Engineer: Which surface does the binder cover? The target is an ATP-binding protein from Mycobacterium, possibly a single domain of it, and the binder is a 65-residue minibinder.

Target sequence: MTAVSHSHTPTTSLRRVGLADPLTAAGLRHDLGYWLQRVVTPPISATRYADILCSVNEALANCAEHAYDKQPVPGAITLQATYDADRHTVRVCVADHGAWRPPVSDGDDLRGRGLALMQALADRCTVERHPEGTMICLDYDTSPD

Starting binder: RREEEEEKELQRLAIFFLALQDEQAYAAYRSSNDDESRRLLYLLRFFFFALMDRYKDVKIRRRRR

This is the structural model for those sequences.
Amino acid sequence: MTAVSHSHTPTTSLRRVGLADPLTAAGLRHDLGYWLQRVVTPPISATRYADILCSVNEALANCAEHAYDKQPVPGAITLQATYDADRHTVRVCVADHGAWRPPVSDGDDLRGRGLALMQALADRCTVERHPEGTMICLDYDTSPD
Amino acid sequence: RREEEEEKELQRLAIFFLALQDEQAYAAYRSSNDDESRRLLYLLRFFFFALMDRYKDVKIRRRRR
Repeated sequence: MTAVSHSHTPTTSLRRVGLADPLTAAGLRHDLGYWLQRVVTPPISATRYADILCSVNEALANCAEHAYDKQPVPGAITLQATYDADRHTVRVCVADHGAWRPPVSDGDDLRGRGLALMQALADRCTVERHPEGTMICLDYDTSPD
Repeated sequence: RREEEEEKELQRLAIFFLALQDEQAYAAYRSSNDDESRRLLYLLRFFFFALMDRYKDVKIRRRRR
């Protein structure tokens, strides 16, 4: 046992980087799911678990499907998650360096659906768009009922 | 009660579809992302959107209660 771990244990966090392709996106989401079950206390509810994975799937899919359209190779996706036990809050941010836009459909249809889903499943959704990339952050209250 | 059961069924189905999407992403990688494999990924994505519209609607109705 080590006592050192507790004088300064910060908010639990996860950070992963990968390329914007479907297999990498799946791996990032698996890592997030495993992390949620390991760190959230009391154990995360099945409902919140599904909400987080589905909304984050949309954020990751947008990066993997849309940022690639304008570049010959996929850019990077960064996934960051934090858990604040005192506030019962999980925050997940997904960032890319690509020029994000919807795929072949009229742009507003698919882009709007993904964002609407994220907004419906998360308690807060923020989107920051910059010339160097897009960051989507999703907040979830994990309080026990 | 019926809405709660519908939400739980949609949750299970959503997690199942994520697993299918992942299996297909792996299969596509193994076959060098040929056109057929990519089409299957798009098809699963399309069904996932339809499923998520239902899930979203149920969640909104339950929150209004």

Analyst: Its two helices cover a mostly helical face, where nonpolar target residues such as L23, A50, L117 and L121 lie among charged ones such as R29, D51, E58 and E65. All structures and outcomes here are computed predictions, and real binding may differ.

Engineer: The starting binder is our first reference, and all mutations are in the binder. Is D to L at position 22, with Y to H at 29 and F to Y at 48, beneficial?

Analyst: No, it is predicted to be highly detrimental, with no reliable docking. In the reference, D22 forms a salt bridge with target R29 and a hydrogen bond with H30, which leucine cannot do. Binder Y29 rests on target L23 and F48 on C54, so the blame may be shared.

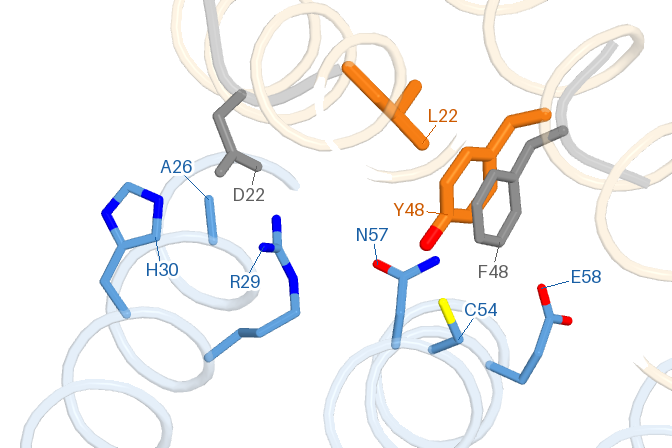
D22L and F48Y near target R29, H30 and C54, with old side chains gray, new ones orange and target residues blue. Each close-up shows one of several predicted models, with close polar atoms joined by dashes; the discussion ignores those that don't recur across predictions.

Engineer: Is D to V at position 22 alone a weaker or stronger partner?

Analyst: Much weaker, the prediction suggests, again without a dependable pose. This isolates D22, whose carboxylate probably matters because it complements target R29 and H30.

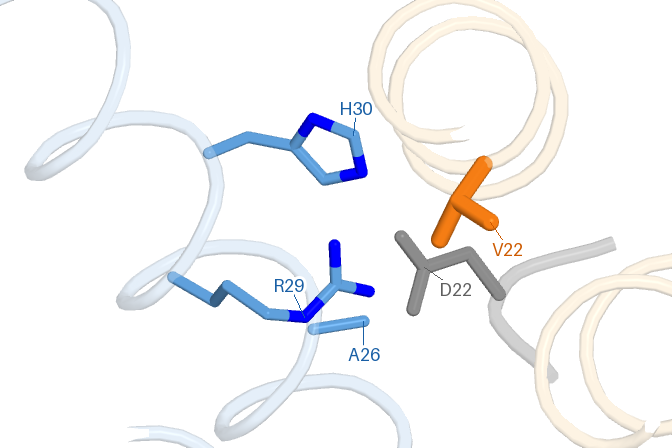
D22V beside target A26, R29 and H30.

Engineer: How does L to E at position 18, A to L at 25 and K to D at 59 fare?

Analyst: Far worse, with no convincing complex modelled. Glutamate puts charge where L18 nestles against target R29, L53 and N57, leucine may crowd target P22 and L23, and aspartate could repel target D51, the salt-bridge partner of K59.

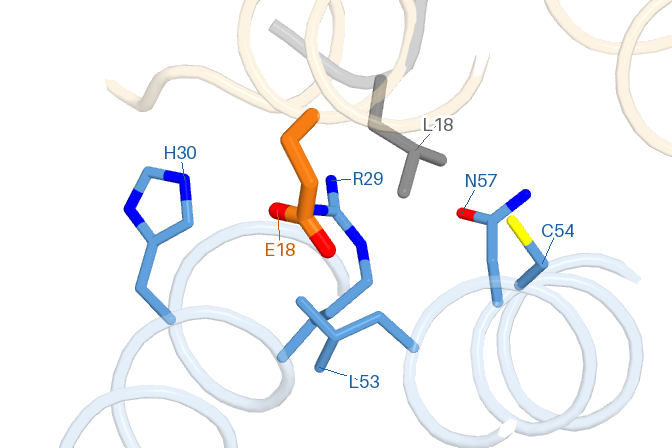
L18E among target R29, L53 and N57.

Engineer: I'm worried N to Q at position 33 might wreck binding. Should I be?

Analyst: Somewhat, as binding is predicted to worsen. Neither side chain at this loop position touches the target steadily, so the contacts don't explain it.

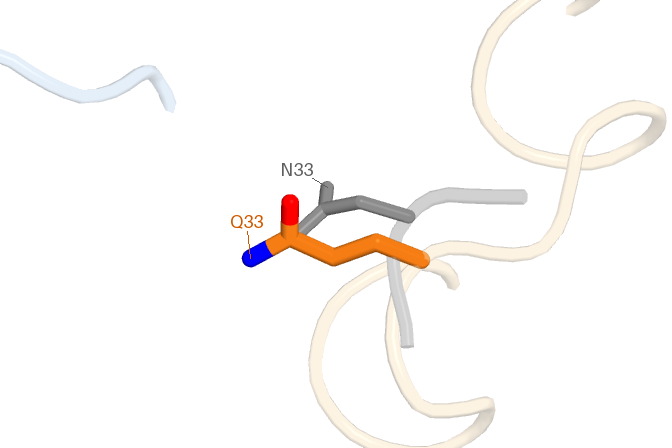
N33Q, with no target residue close enough to show.

Engineer: Does Q to F at position 11, Y to V at 26 and D to E at 53 help?

Analyst: No, it is predicted to be detrimental. F11 lies against target A46, T47 and A50 but gives up glutamine's hydrogen bond to T47. V26 only grazes target L23, and E53 loses the salt bridge to target R113. New contacts from binder E7 and Y55 to target T47 apparently don't compensate.

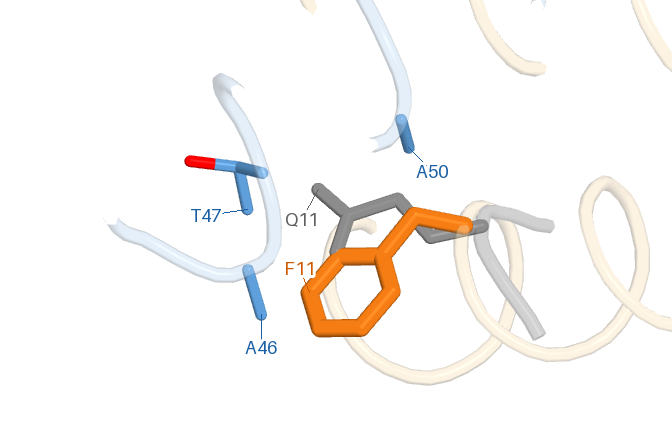
Q11F near target A46, T47 and A50.

Engineer: Is Y to N at position 55 weaker or stronger?

Analyst: Far weaker in the model, which cannot place it confidently. Y55 hydrogen-bonds to target D51 and leans on L121, and asparagine is probably too short to do both.

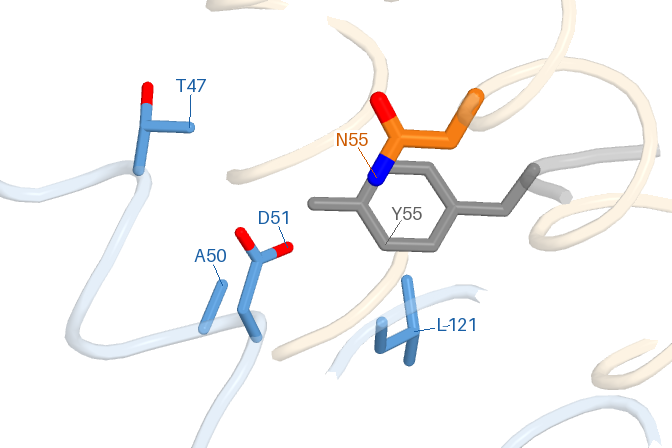
Y55N near target D51 and L121.

Engineer: How does F to Q at position 49 compare with the reference?

Analyst: It is predicted to fare better, and becomes the reference. F49 lies against target E58 and R113, whereas Q49 hydrogen-bonds to E58. An amide likely suits these charged neighbours better than a nonpolar ring.

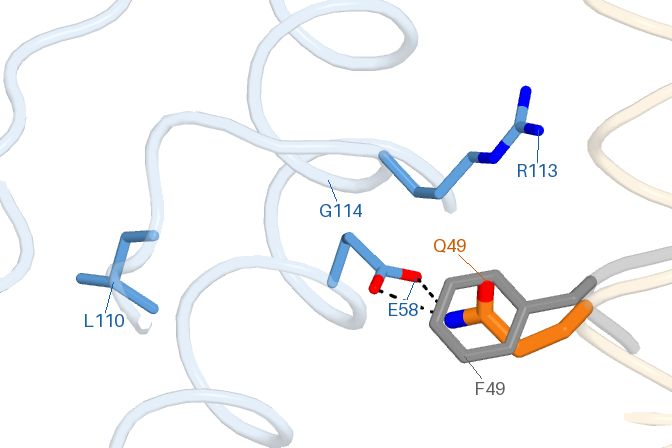
F49Q beside target E58, L110 and R113.

Engineer: Should I worry about Y to L at positions 26 and 55, plus K to L at 59?

Analyst: Yes, predicted binding worsens sharply. L26 still meets target L23, but L55 and L59 merely brush target L121. Both lose their polar bonds to target D51, plausibly leaving that acid short of partners.

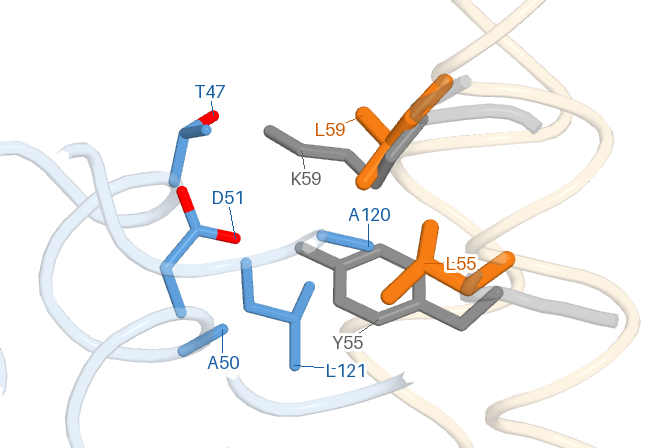
Y55L and K59L near target D51, A120 and L121.

Engineer: With Q49 in place, can Y to N at position 55 be regarded as beneficial?

Analyst: No, it is again predicted to be very detrimental, with no settled pose. Q49 apparently cannot make up for the tyrosine's hold on target D51 and L121.

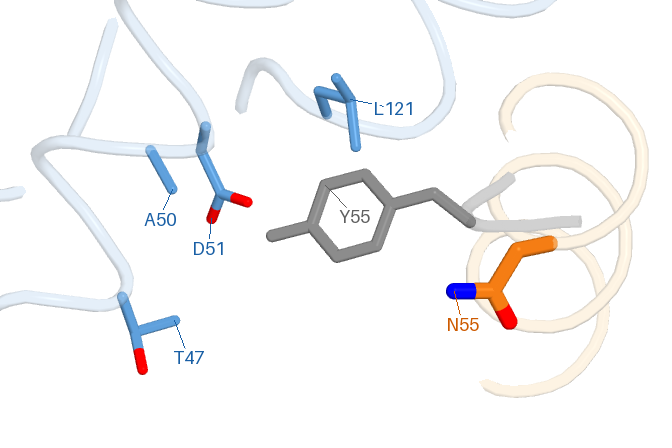
Y55N with target T47, A50, D51 and L121.

Engineer: Is Q to R at position 21, F to Y at 48 and R to L at 63 weaker or stronger?

Analyst: Much weaker by prediction, and its placement is uncertain. The mutations remove Q21, which hydrogen-bonds to target N57, add a hydroxyl near target C54, and remove R63's hydrogen bond to the backbone of target A120. Their effects can't be separated.

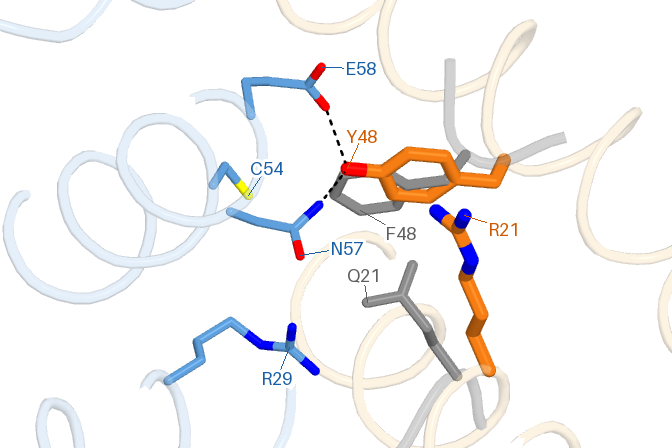
Q21R and F48Y near target R29, C54 and N57.

Engineer: How does Y to R at position 26 with R to V at 45 fare?

Analyst: Far worse, with no trustworthy pose predicted. Valine cannot reproduce R45's salt bridges to target E58 and E65, and arginine brings charge to where Y26 covers target L23. Either could be responsible.

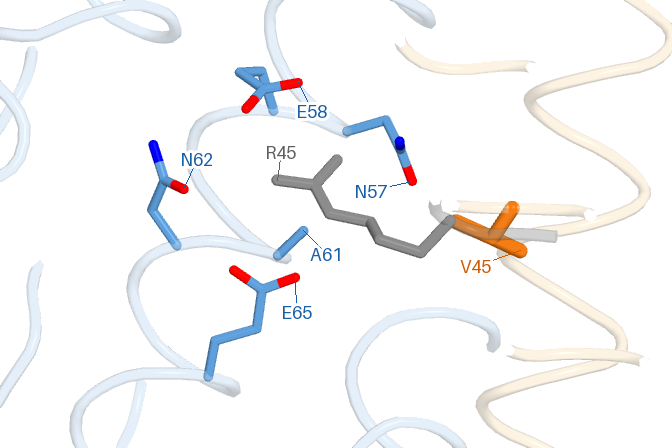
R45V facing target E58, A61 and E65.

Engineer: Might L to Q at position 18 with K to G at 56 wreck binding?

Analyst: Yes, predicted binding falls steeply and the docking becomes unreliable. Glutamine makes the contact with target L53 more polar. Glycine removes the side chain lying along target A116, L117 and A120, and may loosen the binder's helix.

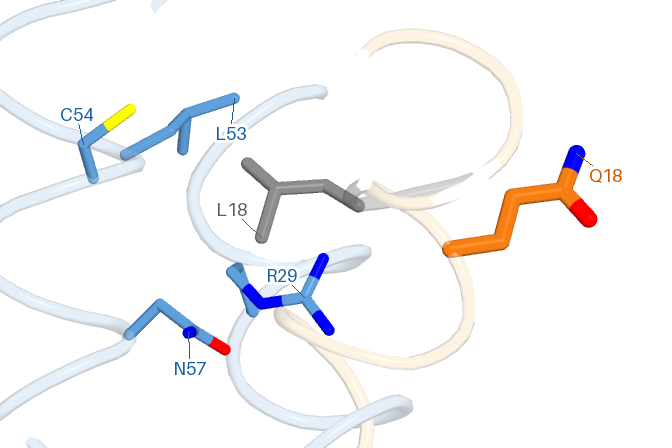
L18Q among target R29, L53 and N57.

Engineer: Is I to F at position 15 with L to Y at 41 beneficial?

Analyst: Yes, it is predicted to be, and both mutations join the reference. F15 keeps isoleucine's contacts with target Y49 and A50 and reaches L53, which binder L18 relinquishes. Y41 stays on target P22, and binder Y42 now meets target E65. The rings may fill space better, though neither earns the credit alone.

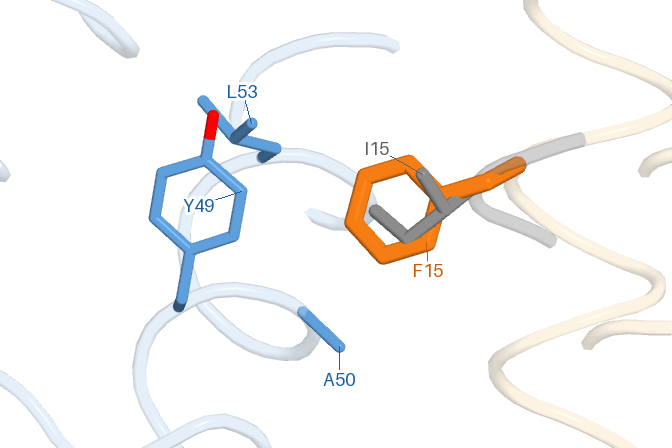
I15F against target Y49, A50 and L53.

Engineer: Is Q to E at position 11, N to Q at 33 and M to L at 52 weaker or stronger?

Analyst: Far weaker, it appears, as no clear pose is modelled. Glutamate adds charge where Q11 hydrogen-bonds to target T47, and branched leucine may fit target C54 and L117 less well than flexible methionine. N33 only skims target Y68.

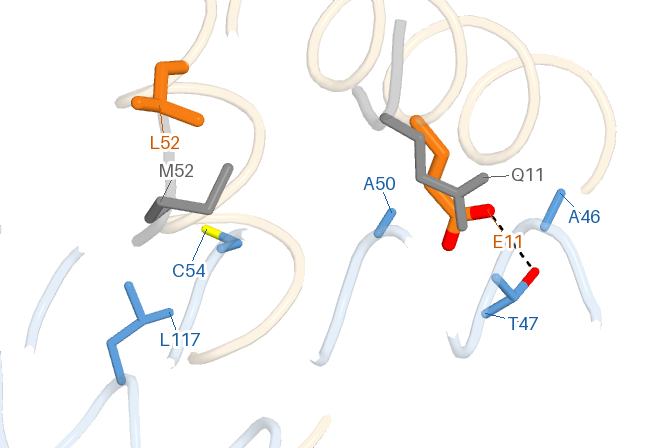
Q11E and M52L near target T47, C54 and L117.

Engineer: How does A to V at position 28 with N to Q at 33 fare?

Analyst: Far worse in the prediction. V28 gains contact with target P22 and Y68, while Q33 has no steady partner. Further along, Q11 loses target T47 and A50, and F15 loses A50, so the added bulk may shift the first helix.

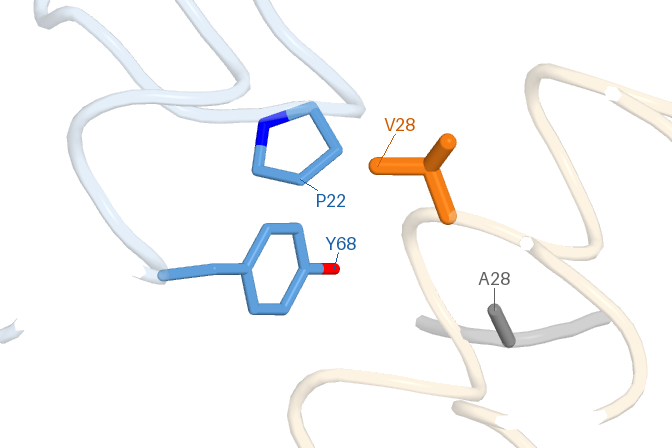
A28V near target P22 and Y68.

Engineer: Should I worry about E to I at position 7, Y to A at 29 and K to Y at 56?

Analyst: No, predicted binding is about the same, and the reference stands. I7 gives up only a faint contact with target T47, A29 still touches target L23, and Y56 stays on target A120.

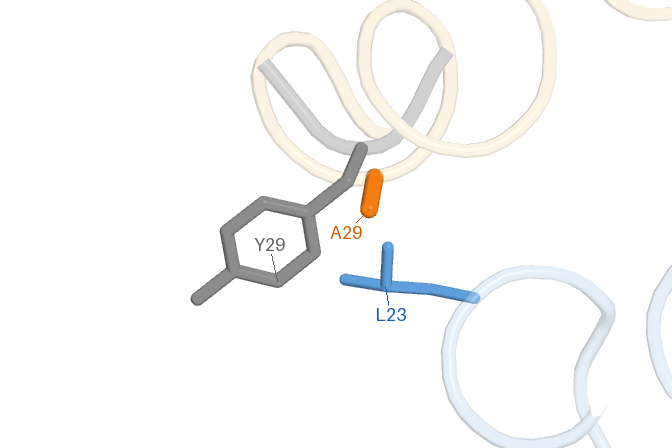
Y29A beside target L23.

Engineer: Does N to Q at position 33, R to V at 38 and K to V at 56 help?

Analyst: Yes, it is predicted to be beneficial, and this variant becomes the reference. Q33 and A28 now sit against target Y68, and V38 keeps arginine's contact there. V56 extends from target A120 to L121, suiting that nonpolar patch, although R63 loses its backbone hydrogen bond. Q33 was unfavorable alone earlier, so any benefit from it probably depends on context.

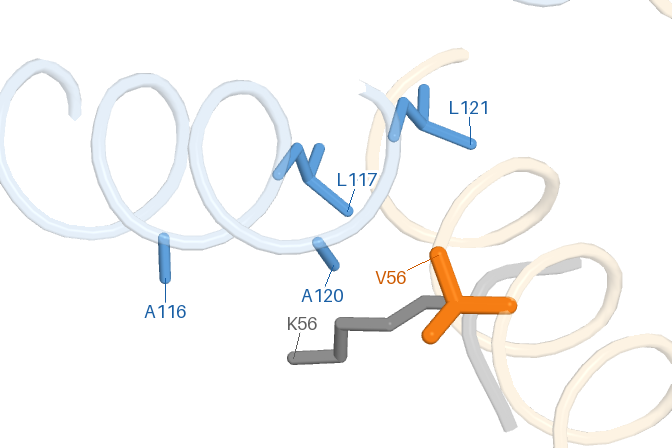
K56V near target L117, A120 and L121.

Engineer: Is Y to K at position 42 with R to K at 45 weaker or stronger?

Analyst: Weaker, the model suggests. Y42 rests on target E65 and Y68 and hydrogen-bonds to the E65 backbone, whereas K42 makes no steady contact. K45 keeps the salt bridge to target E65 but loses E58, perhaps because lysine lacks arginine's broad charged tip.

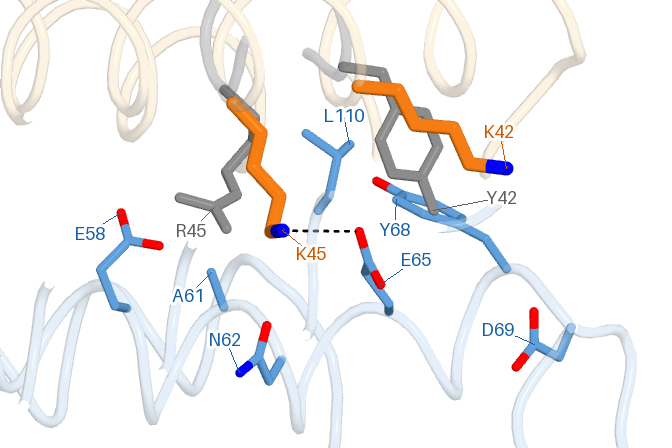
Y42K and R45K near target E58, E65 and Y68.

Engineer: Which design is best overall?

Analyst: The one carrying I15F, N33Q, R38V, L41Y, F49Q and K56V. It is predicted to bind far better than the start, with a confidently modelled interface.

Final binder: RREEEEEKELQRLAFFFLALQDEQAYAAYRSSQDDESVRLYYLLRFFFQALMDRYVDVKIRRRRR

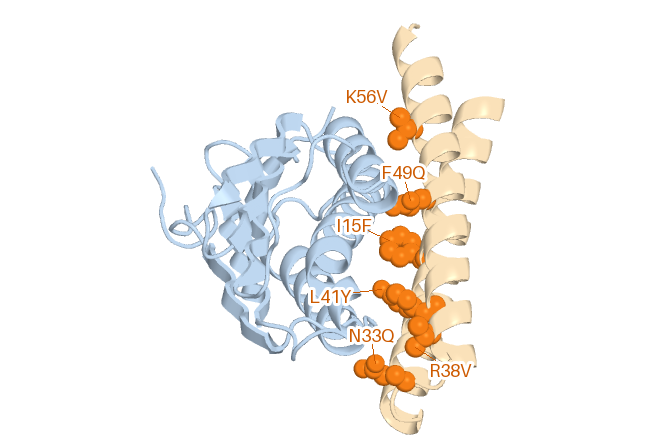
The final complex, with the target pale blue, the binder pale orange and side chains that differ from the start as orange spheres.

Engineer: What does this target want from a binder?

Analyst: The predictions favor matched polar partners. The clearest evidence is for binder D22 at target R29 and H30, Y55 at target D51 and L121, and Q49 at target E58. Combined mutations also suggest keeping Q11 at target T47, R45 between target E58 and E65, and K59 at target D51.

Around these, they favor nonpolar or aromatic side chains, with less certainty about each: F15 by target Y49 and L53, L18 by target R29 and N57, Y41 and Y42 around target Y68, M52 on target L117, and V56 on target A120 and L121. They argue against nonpolar replacements for D22, shortening Y55 and, more tentatively, making position 18 polar or enlarging A28.